# Shaping a minibinder against a bacterial thiamine-binding domain

We started with a 70-residue minibinder of three helices, for which the model found no confident way to sit on its target, a bacterial thiamine-binding protein domain-containing protein. Every structure and binding effect here was computed, and none should be taken as an experimental result.

The target sequence: MQVSIDISLYPLNEKFIPLIDDFIRDLKKYKNIEVRINSMSTQLFGEFDDLMTILKIEIEKTFKKEMNSVLNLKIVNGDSRRYD

The starting binder: SLSEREKVRIIQFRAVLVEILEQFKKGADPDQAKKIREAIRKVQEVPDEDFPKVLVEAVRLIQELREALQ

Each trial made substitutions in the binder and was compared with the baseline, the best design up to that point.

## 1. Q12L, F13I and F51Y

With Q12L and F13I in helix 1 and F51Y in helix 3, the predicted interface was worse than the baseline's. Helix 1 gave up an amide and an aromatic ring for aliphatic side chains, but neither design docked convincingly, so no contact explained the drop.

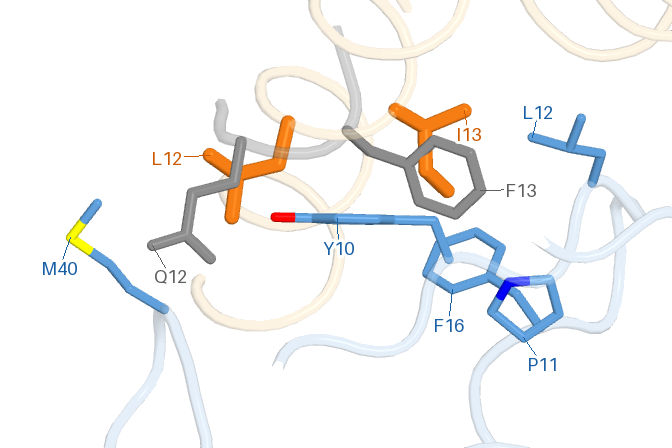
Binder F13I and Q12L near target Y10, P11, L12, F16 and M40, with old side chains gray, new ones orange and target residues blue. Throughout, dashed lines are the polar contacts of just the one model drawn; the description keeps to bonds found in a majority of the models.

## 2. Q12I and F51Y

Owing to Q12I and F51Y, the complex was predicted to weaken. The pose stayed uncertain. Both trials so far had made position 12 hydrophobic and added a hydroxyl at 51, so either change could have been responsible.

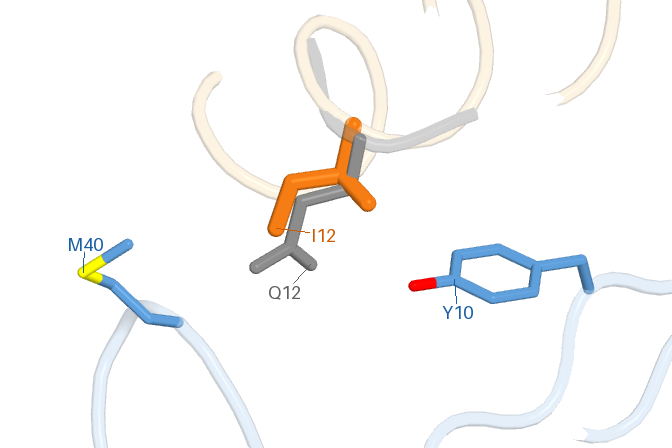
Binder Q12I beside target Y10 and M40.

## 3. R9I and F13S

Against the baseline, R9I and F13S likely tied on predicted binding. Helix 1 lost a positive charge and a ring, but with no settled pose, the tie said little about either position.

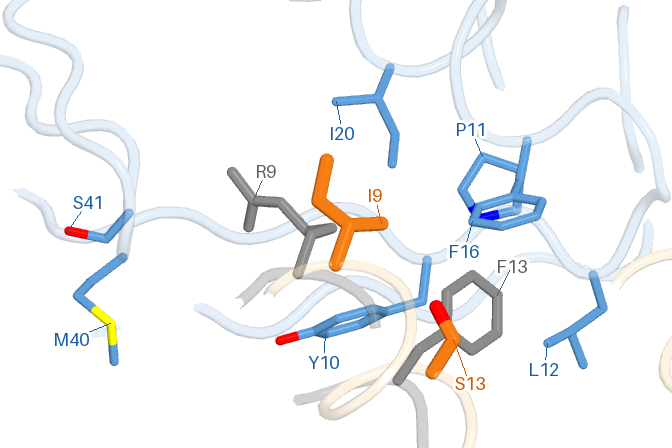
Binder R9I and F13S near target Y10, P11, L12, F16, I20 and M40.

## 4. S3T and E4N

The binder with S3T and E4N was expected to bind about as avidly as the baseline. Neither new residue, in the opening loop and at the start of helix 1, held a steady target contact. We still had the starting design as our baseline.

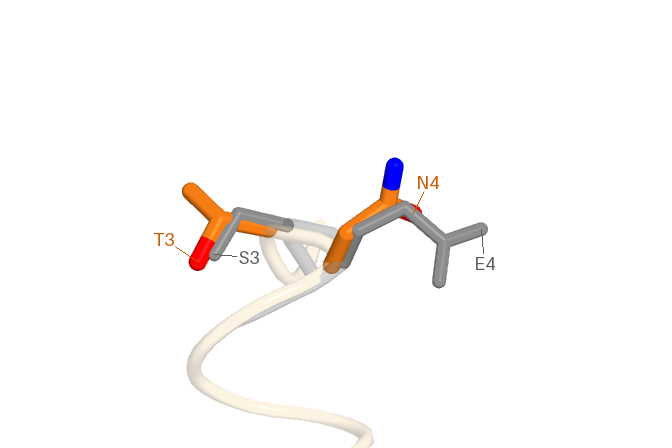
Binder S3T and E4N, with no target residue close enough to draw.

## 5. I20L and V59N

For I20L and V59N, the computed verdict on binding was a large improvement. Now there was a pose to examine. In helix 1, L20 only grazed target V70. In helix 3, N59 packed against target L12 and N68, and formed hydrogen bonds with N68 that involved both side-chain and backbone atoms.

An asparagine side chain can donate and accept hydrogen bonds, which valine's cannot, so it suited this exposed polar loop. I infer that N59 anchored the binder, although it was never tested apart from L20. This design became the baseline.

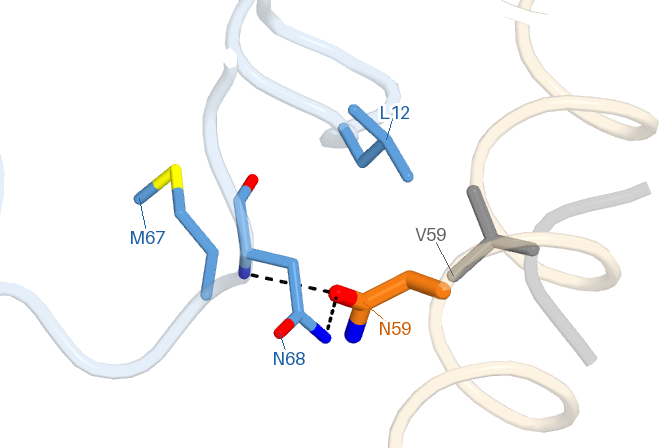
Binder V59N beside target L12, M67 and N68.

## 6. E6Y, P52I and L55W

With E6Y, P52I and L55W, the modelled interface was far worse than the baseline's. Binder E6 had rested on target I17, P52 on target E14, and L55 on target N13 and F16. Afterwards, no reliable pose remained. All three side chains grew, so crowding was one possible cause.

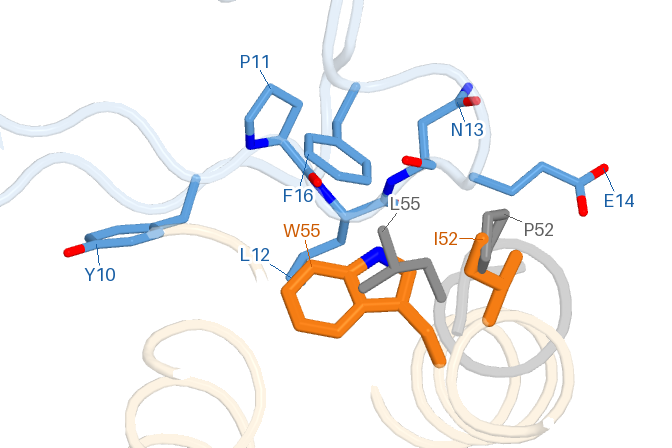
Binder L55W and P52I near target Y10, P11, L12, N13, E14 and F16.

## 7. L55A and R66K

Owing to L55A and R66K, the complex was expected to weaken. In helix 3, lysine preserved arginine's hydrogen bond to target N68. Alanine, however, lost leucine's contacts with target N13 and F16 and merely brushed target L12. Binder P52 and V56 picked up F16 and N13 respectively, but apparently could not make up for the missing leucine.

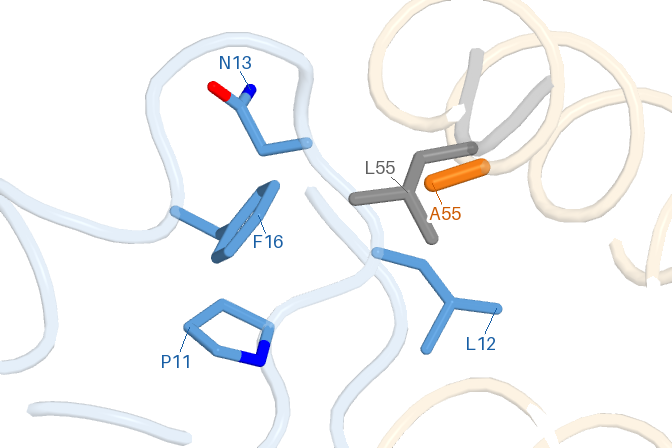
Binder L55A near target P11, L12, N13 and F16.

## 8. L17M and L55M

Against the baseline, L17M and L55M lost heavily on predicted binding. Binder M17, in helix 1, still lay against target L12, while M55 met target L12 and N13 but no longer F16. Binder I10 and F51 also lost target F16, and N59 lost its bond to the target N68 backbone. The flexible methionines may have seated the helices less well than branched leucines.

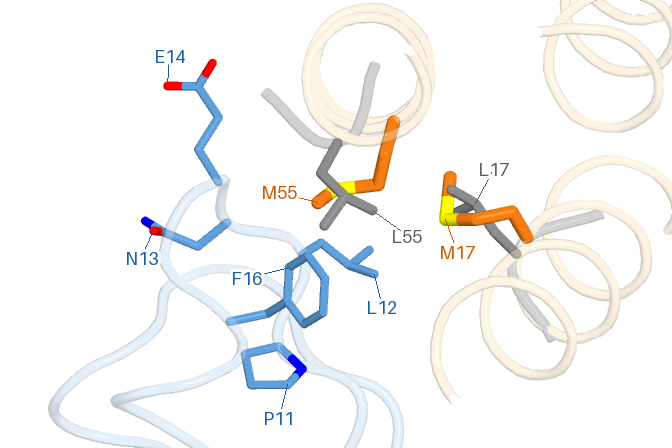
Binder L55M and L17M near target P11, L12, N13, E14 and F16.

## 9. L20Q and A58W

The binder with L20Q and A58W was predicted to bind less avidly than the baseline. Before and after, position 20 just reached target V70 and position 58, in helix 3, just reached target L12. Binder P52 even gained a contact with target F16, so the contacts did not account for the loss.

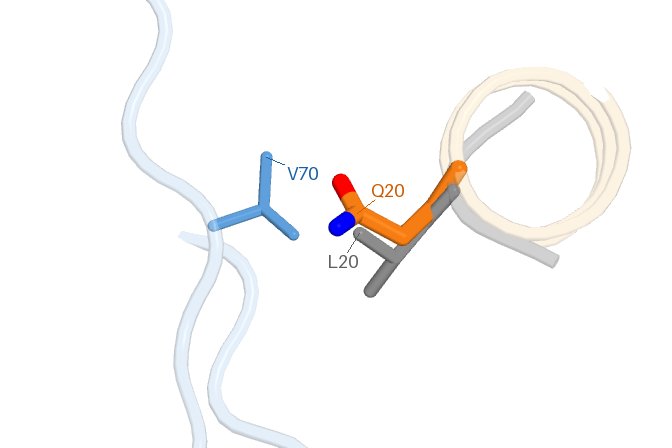
Binder L20Q beside target V70.

## 10. Q12A and L55A

For Q12A and L55A, the predicted verdict was much poorer binding. The pose became uncertain. Binder Q12 had packed on target Y10 and M40 and hydrogen-bonded to the M40 backbone, a bond alanine's side chain cannot make. L55A had cost less alongside R66K in trial 7, which suggested that removing the glutamine added to the damage.

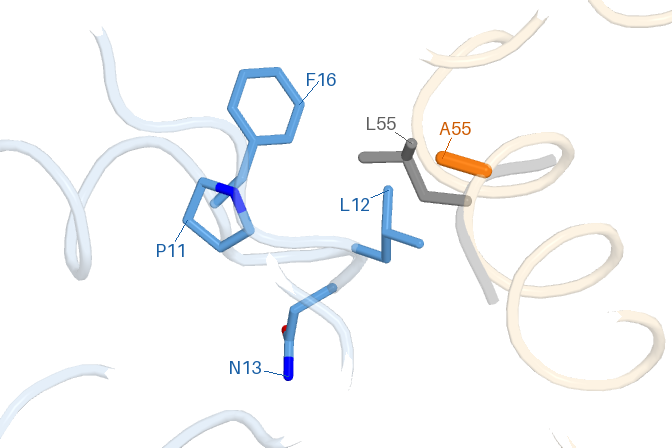
Binder L55A near target P11, L12, N13 and F16.

## 11. V43A and I62V

With V43A and I62V, the predicted interface was better than the baseline's. Position 43, in helix 2, had no lasting target contact either way. In helix 3, I62 had only skimmed target L12 and N68, whereas V62 packed against N68, and binder L20 now settled onto target V70. Trimming one carbon may have allowed a closer fit, though V43A could have helped indirectly. We carried both forward.

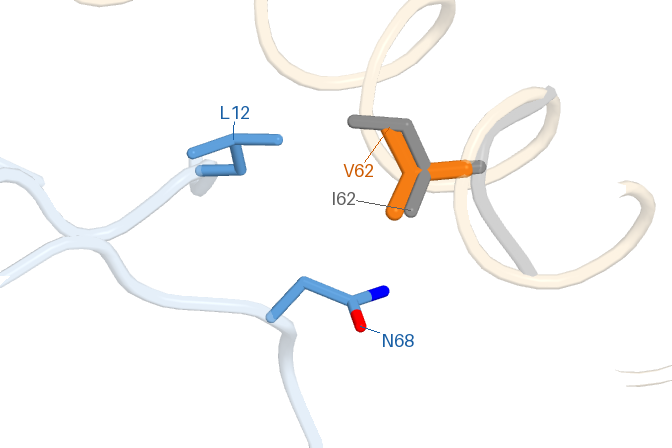
Binder I62V beside target L12 and N68.

## 12. Q12V, F13V and Q63Y

Owing to Q12V, F13V and Q63Y, the modelled complex weakened sharply. It no longer had a dependable pose. Binder F13 had spread across target Y10, P11, L12 and F16, a largely nonpolar patch that valine was probably too small to cover. The amide of Q12 went too, while Q63, in helix 3, had hardly met target N68.

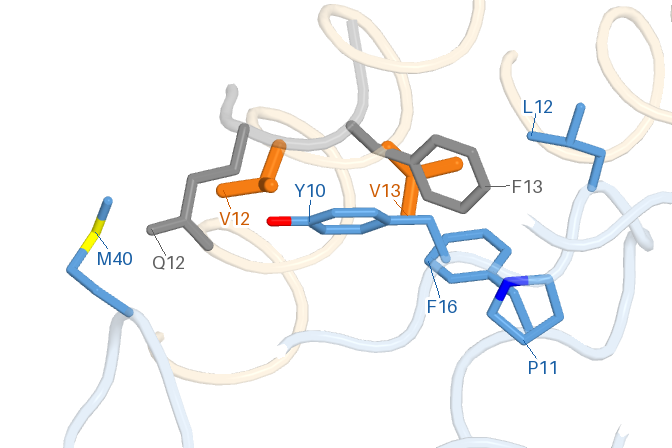
Binder F13V and Q12V near target Y10, P11, L12, F16 and M40.

## 13. V8I and V56G

Against the baseline, V8I and V56G were predicted to draw on binding. In helix 1, the longer I8 added target S39 to valine's contact with M40. In helix 3, G56 kept only a trace of valine's contact with target E14. Binder Q12 also stopped packing on target M40, and L55 on target L12. Gains and losses may have cancelled, and we kept the baseline.

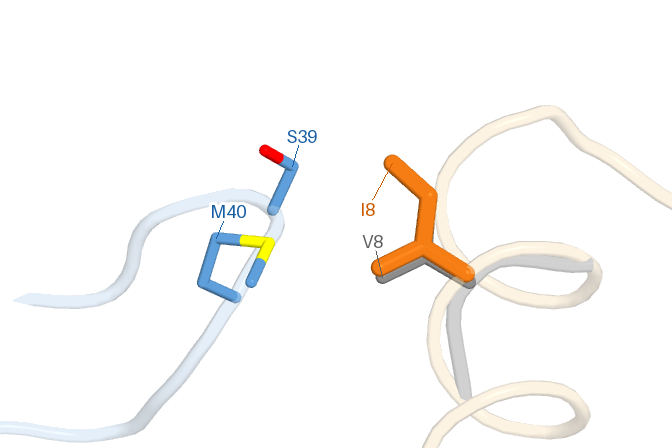
Binder V8I beside target S39 and M40.

## 14. F13T and L55S

The binder with F13T and L55S was expected to bind far less avidly than the baseline. Binder F13 and L55 had both covered target L12 and F16, and without them the model could not place the binder with confidence. Small hydroxyl-bearing side chains were presumably a poor match for that hydrophobic surface.

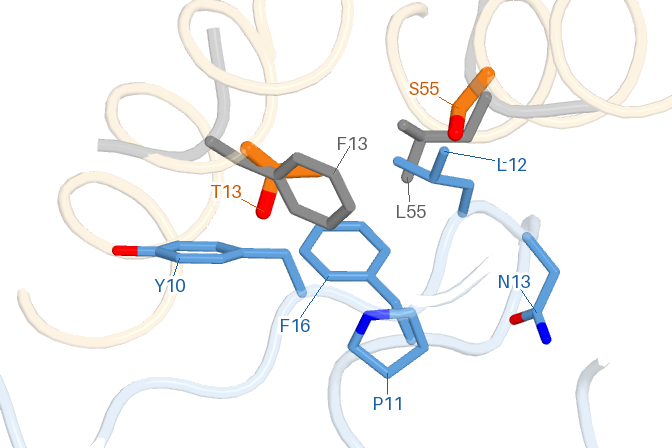
Binder F13T and L55S near target Y10, P11, L12, N13 and F16.

## 15. V16Y and Q63S

For V16Y and Q63S, the computed verdict was that binding worsened. In helix 1, Y16 kept valine's partners, target Y10 and V70. Binder S63 gained a hydrogen bond to target N68, and N59 gained packing there. But binder Q12 came off target Y10 and L17 off target L12, hinting that the bulky ring displaced its neighbors.

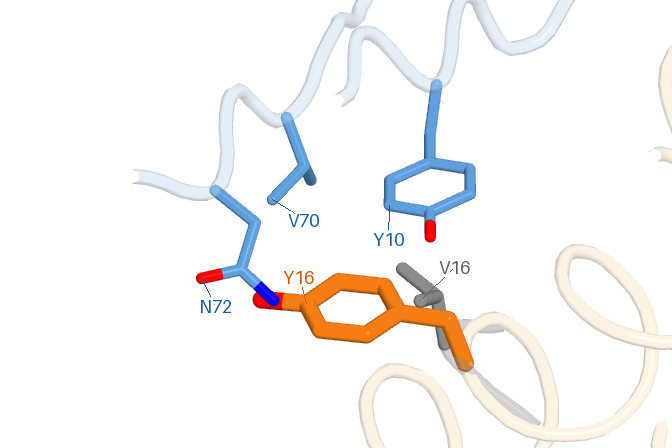
Binder V16Y beside target Y10, V70 and N72.

## 16. Q12V and Q63E

With Q12V and Q63E, the modelled interface fell below the baseline's. Binder V12 still packed on target Y10 and M40 but lost the hydrogen bond to the M40 backbone. Binder R5 lost its salt bridge to target D21, R9 left target I20, and L17 left target L12. A new hydrogen bond from E63 to target N68 apparently did not offset this loosening of helix 1.

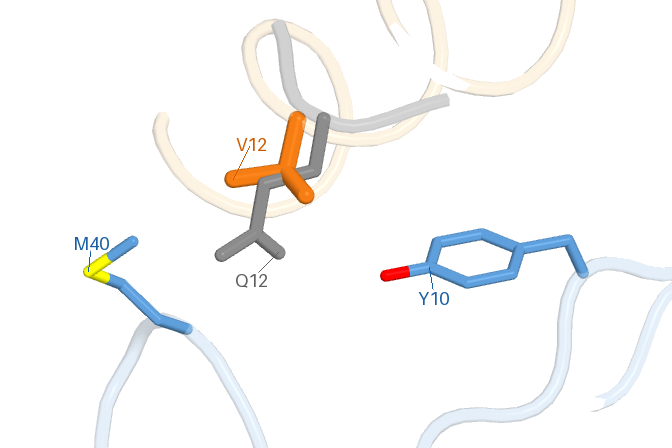
Binder Q12V beside target Y10 and M40.

## 17. R9K, A39M and R66K

Owing to R9K, A39M and R66K, the complex was predicted to strengthen. Binder K9 kept arginine's packing on target I17 and I20 and added Y10. Position 39, in helix 2, remained without a steady contact, and K66 retained the bond to target N68. Binder Q12 lost its packing on target M40, and L17 on target L12.

Lysine's slim, flexible chain may have fitted better among the hydrophobic residues around position 9, but no substitution was isolated. All three entered the baseline.

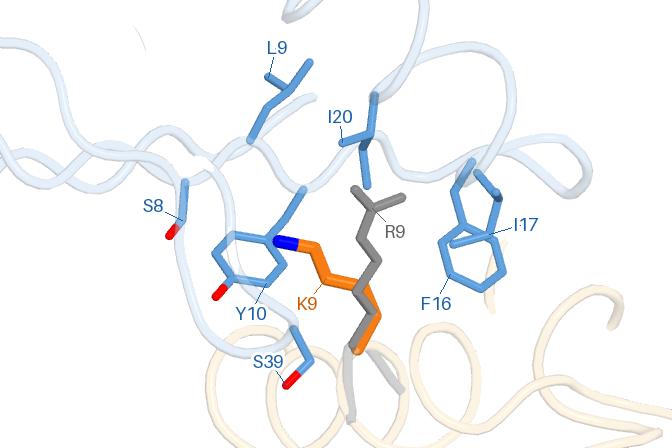
Binder R9K near target Y10, F16, I17, I20 and S39.

## 18. V16L, P52Y and V62H

Against the baseline, V16L, P52Y and V62H lost badly on predicted binding. Binder L16 still met target Y10 and V70, Y52 still met target E14, and H62 added a hydrogen bond to its packing on target N68. Yet binder N59 lost the bond from its own backbone to N68, and Q12 again came off target Y10, as it had with V16Y. The larger side chains may have wedged the surfaces apart.

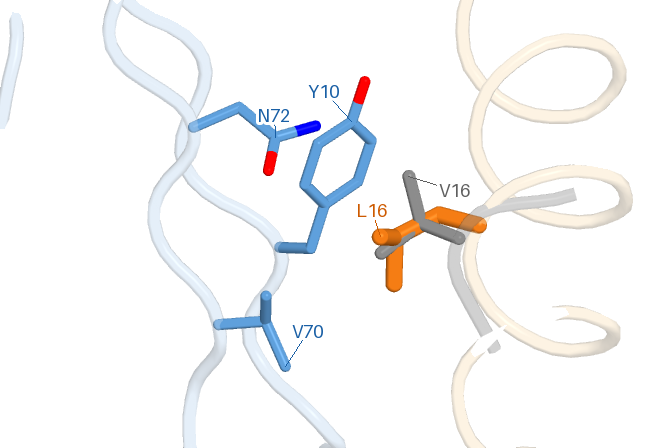
Binder V16L beside target Y10, V70 and N72.

## What this target wants from a binder

The best design came from trial 17 and carried R9K, I20L, A39M, V43A, V59N, I62V and R66K. It had a confidently modelled interface and was predicted to bind far better than the start.

Its sequence: SLSEREKVKIIQFRAVLVELLEQFKKGADPDQAKKIREMIRKAQEVPDEDFPKVLVEANRLVQELKEALQ

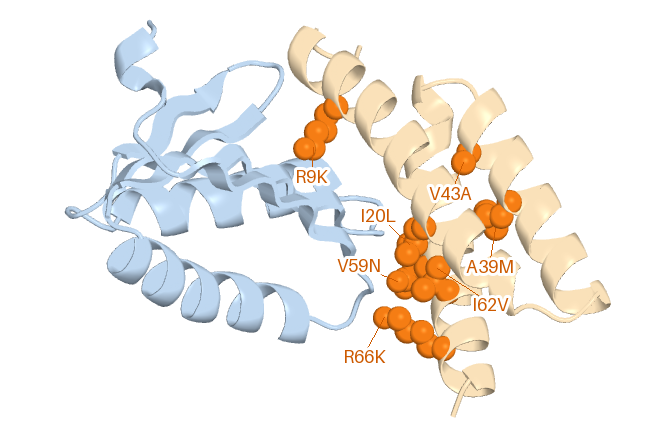
The final complex, with the target pale blue, the binder pale orange and side chains that differ from the start as orange spheres.

The predictions favored a hydrophobic center, with binder F13 and L55 covering target L12 and F16, and I10 also on F16. Along helix 1, they favored K9 lying across target Y10, I17 and I20, a compact valine at 16 against target Y10 and V70, and L20 on V70.

Around that center, they favored specific polar partners: binder N59 bonding to target N68, supported by a small V62 and by K66; Q12 bonding to the target M40 backbone; and R5 pairing with target D21.

They argued against replacing Q12 or L55, shrinking F13, or adding bulk at 16, 52 and 62, with the caution that these substitutions always came in combination. Extra hydrogen bonds to target N68 from positions 62 or 63 never came with better predicted binding. The favored designs combined the network at N59 with close hydrophobic packing.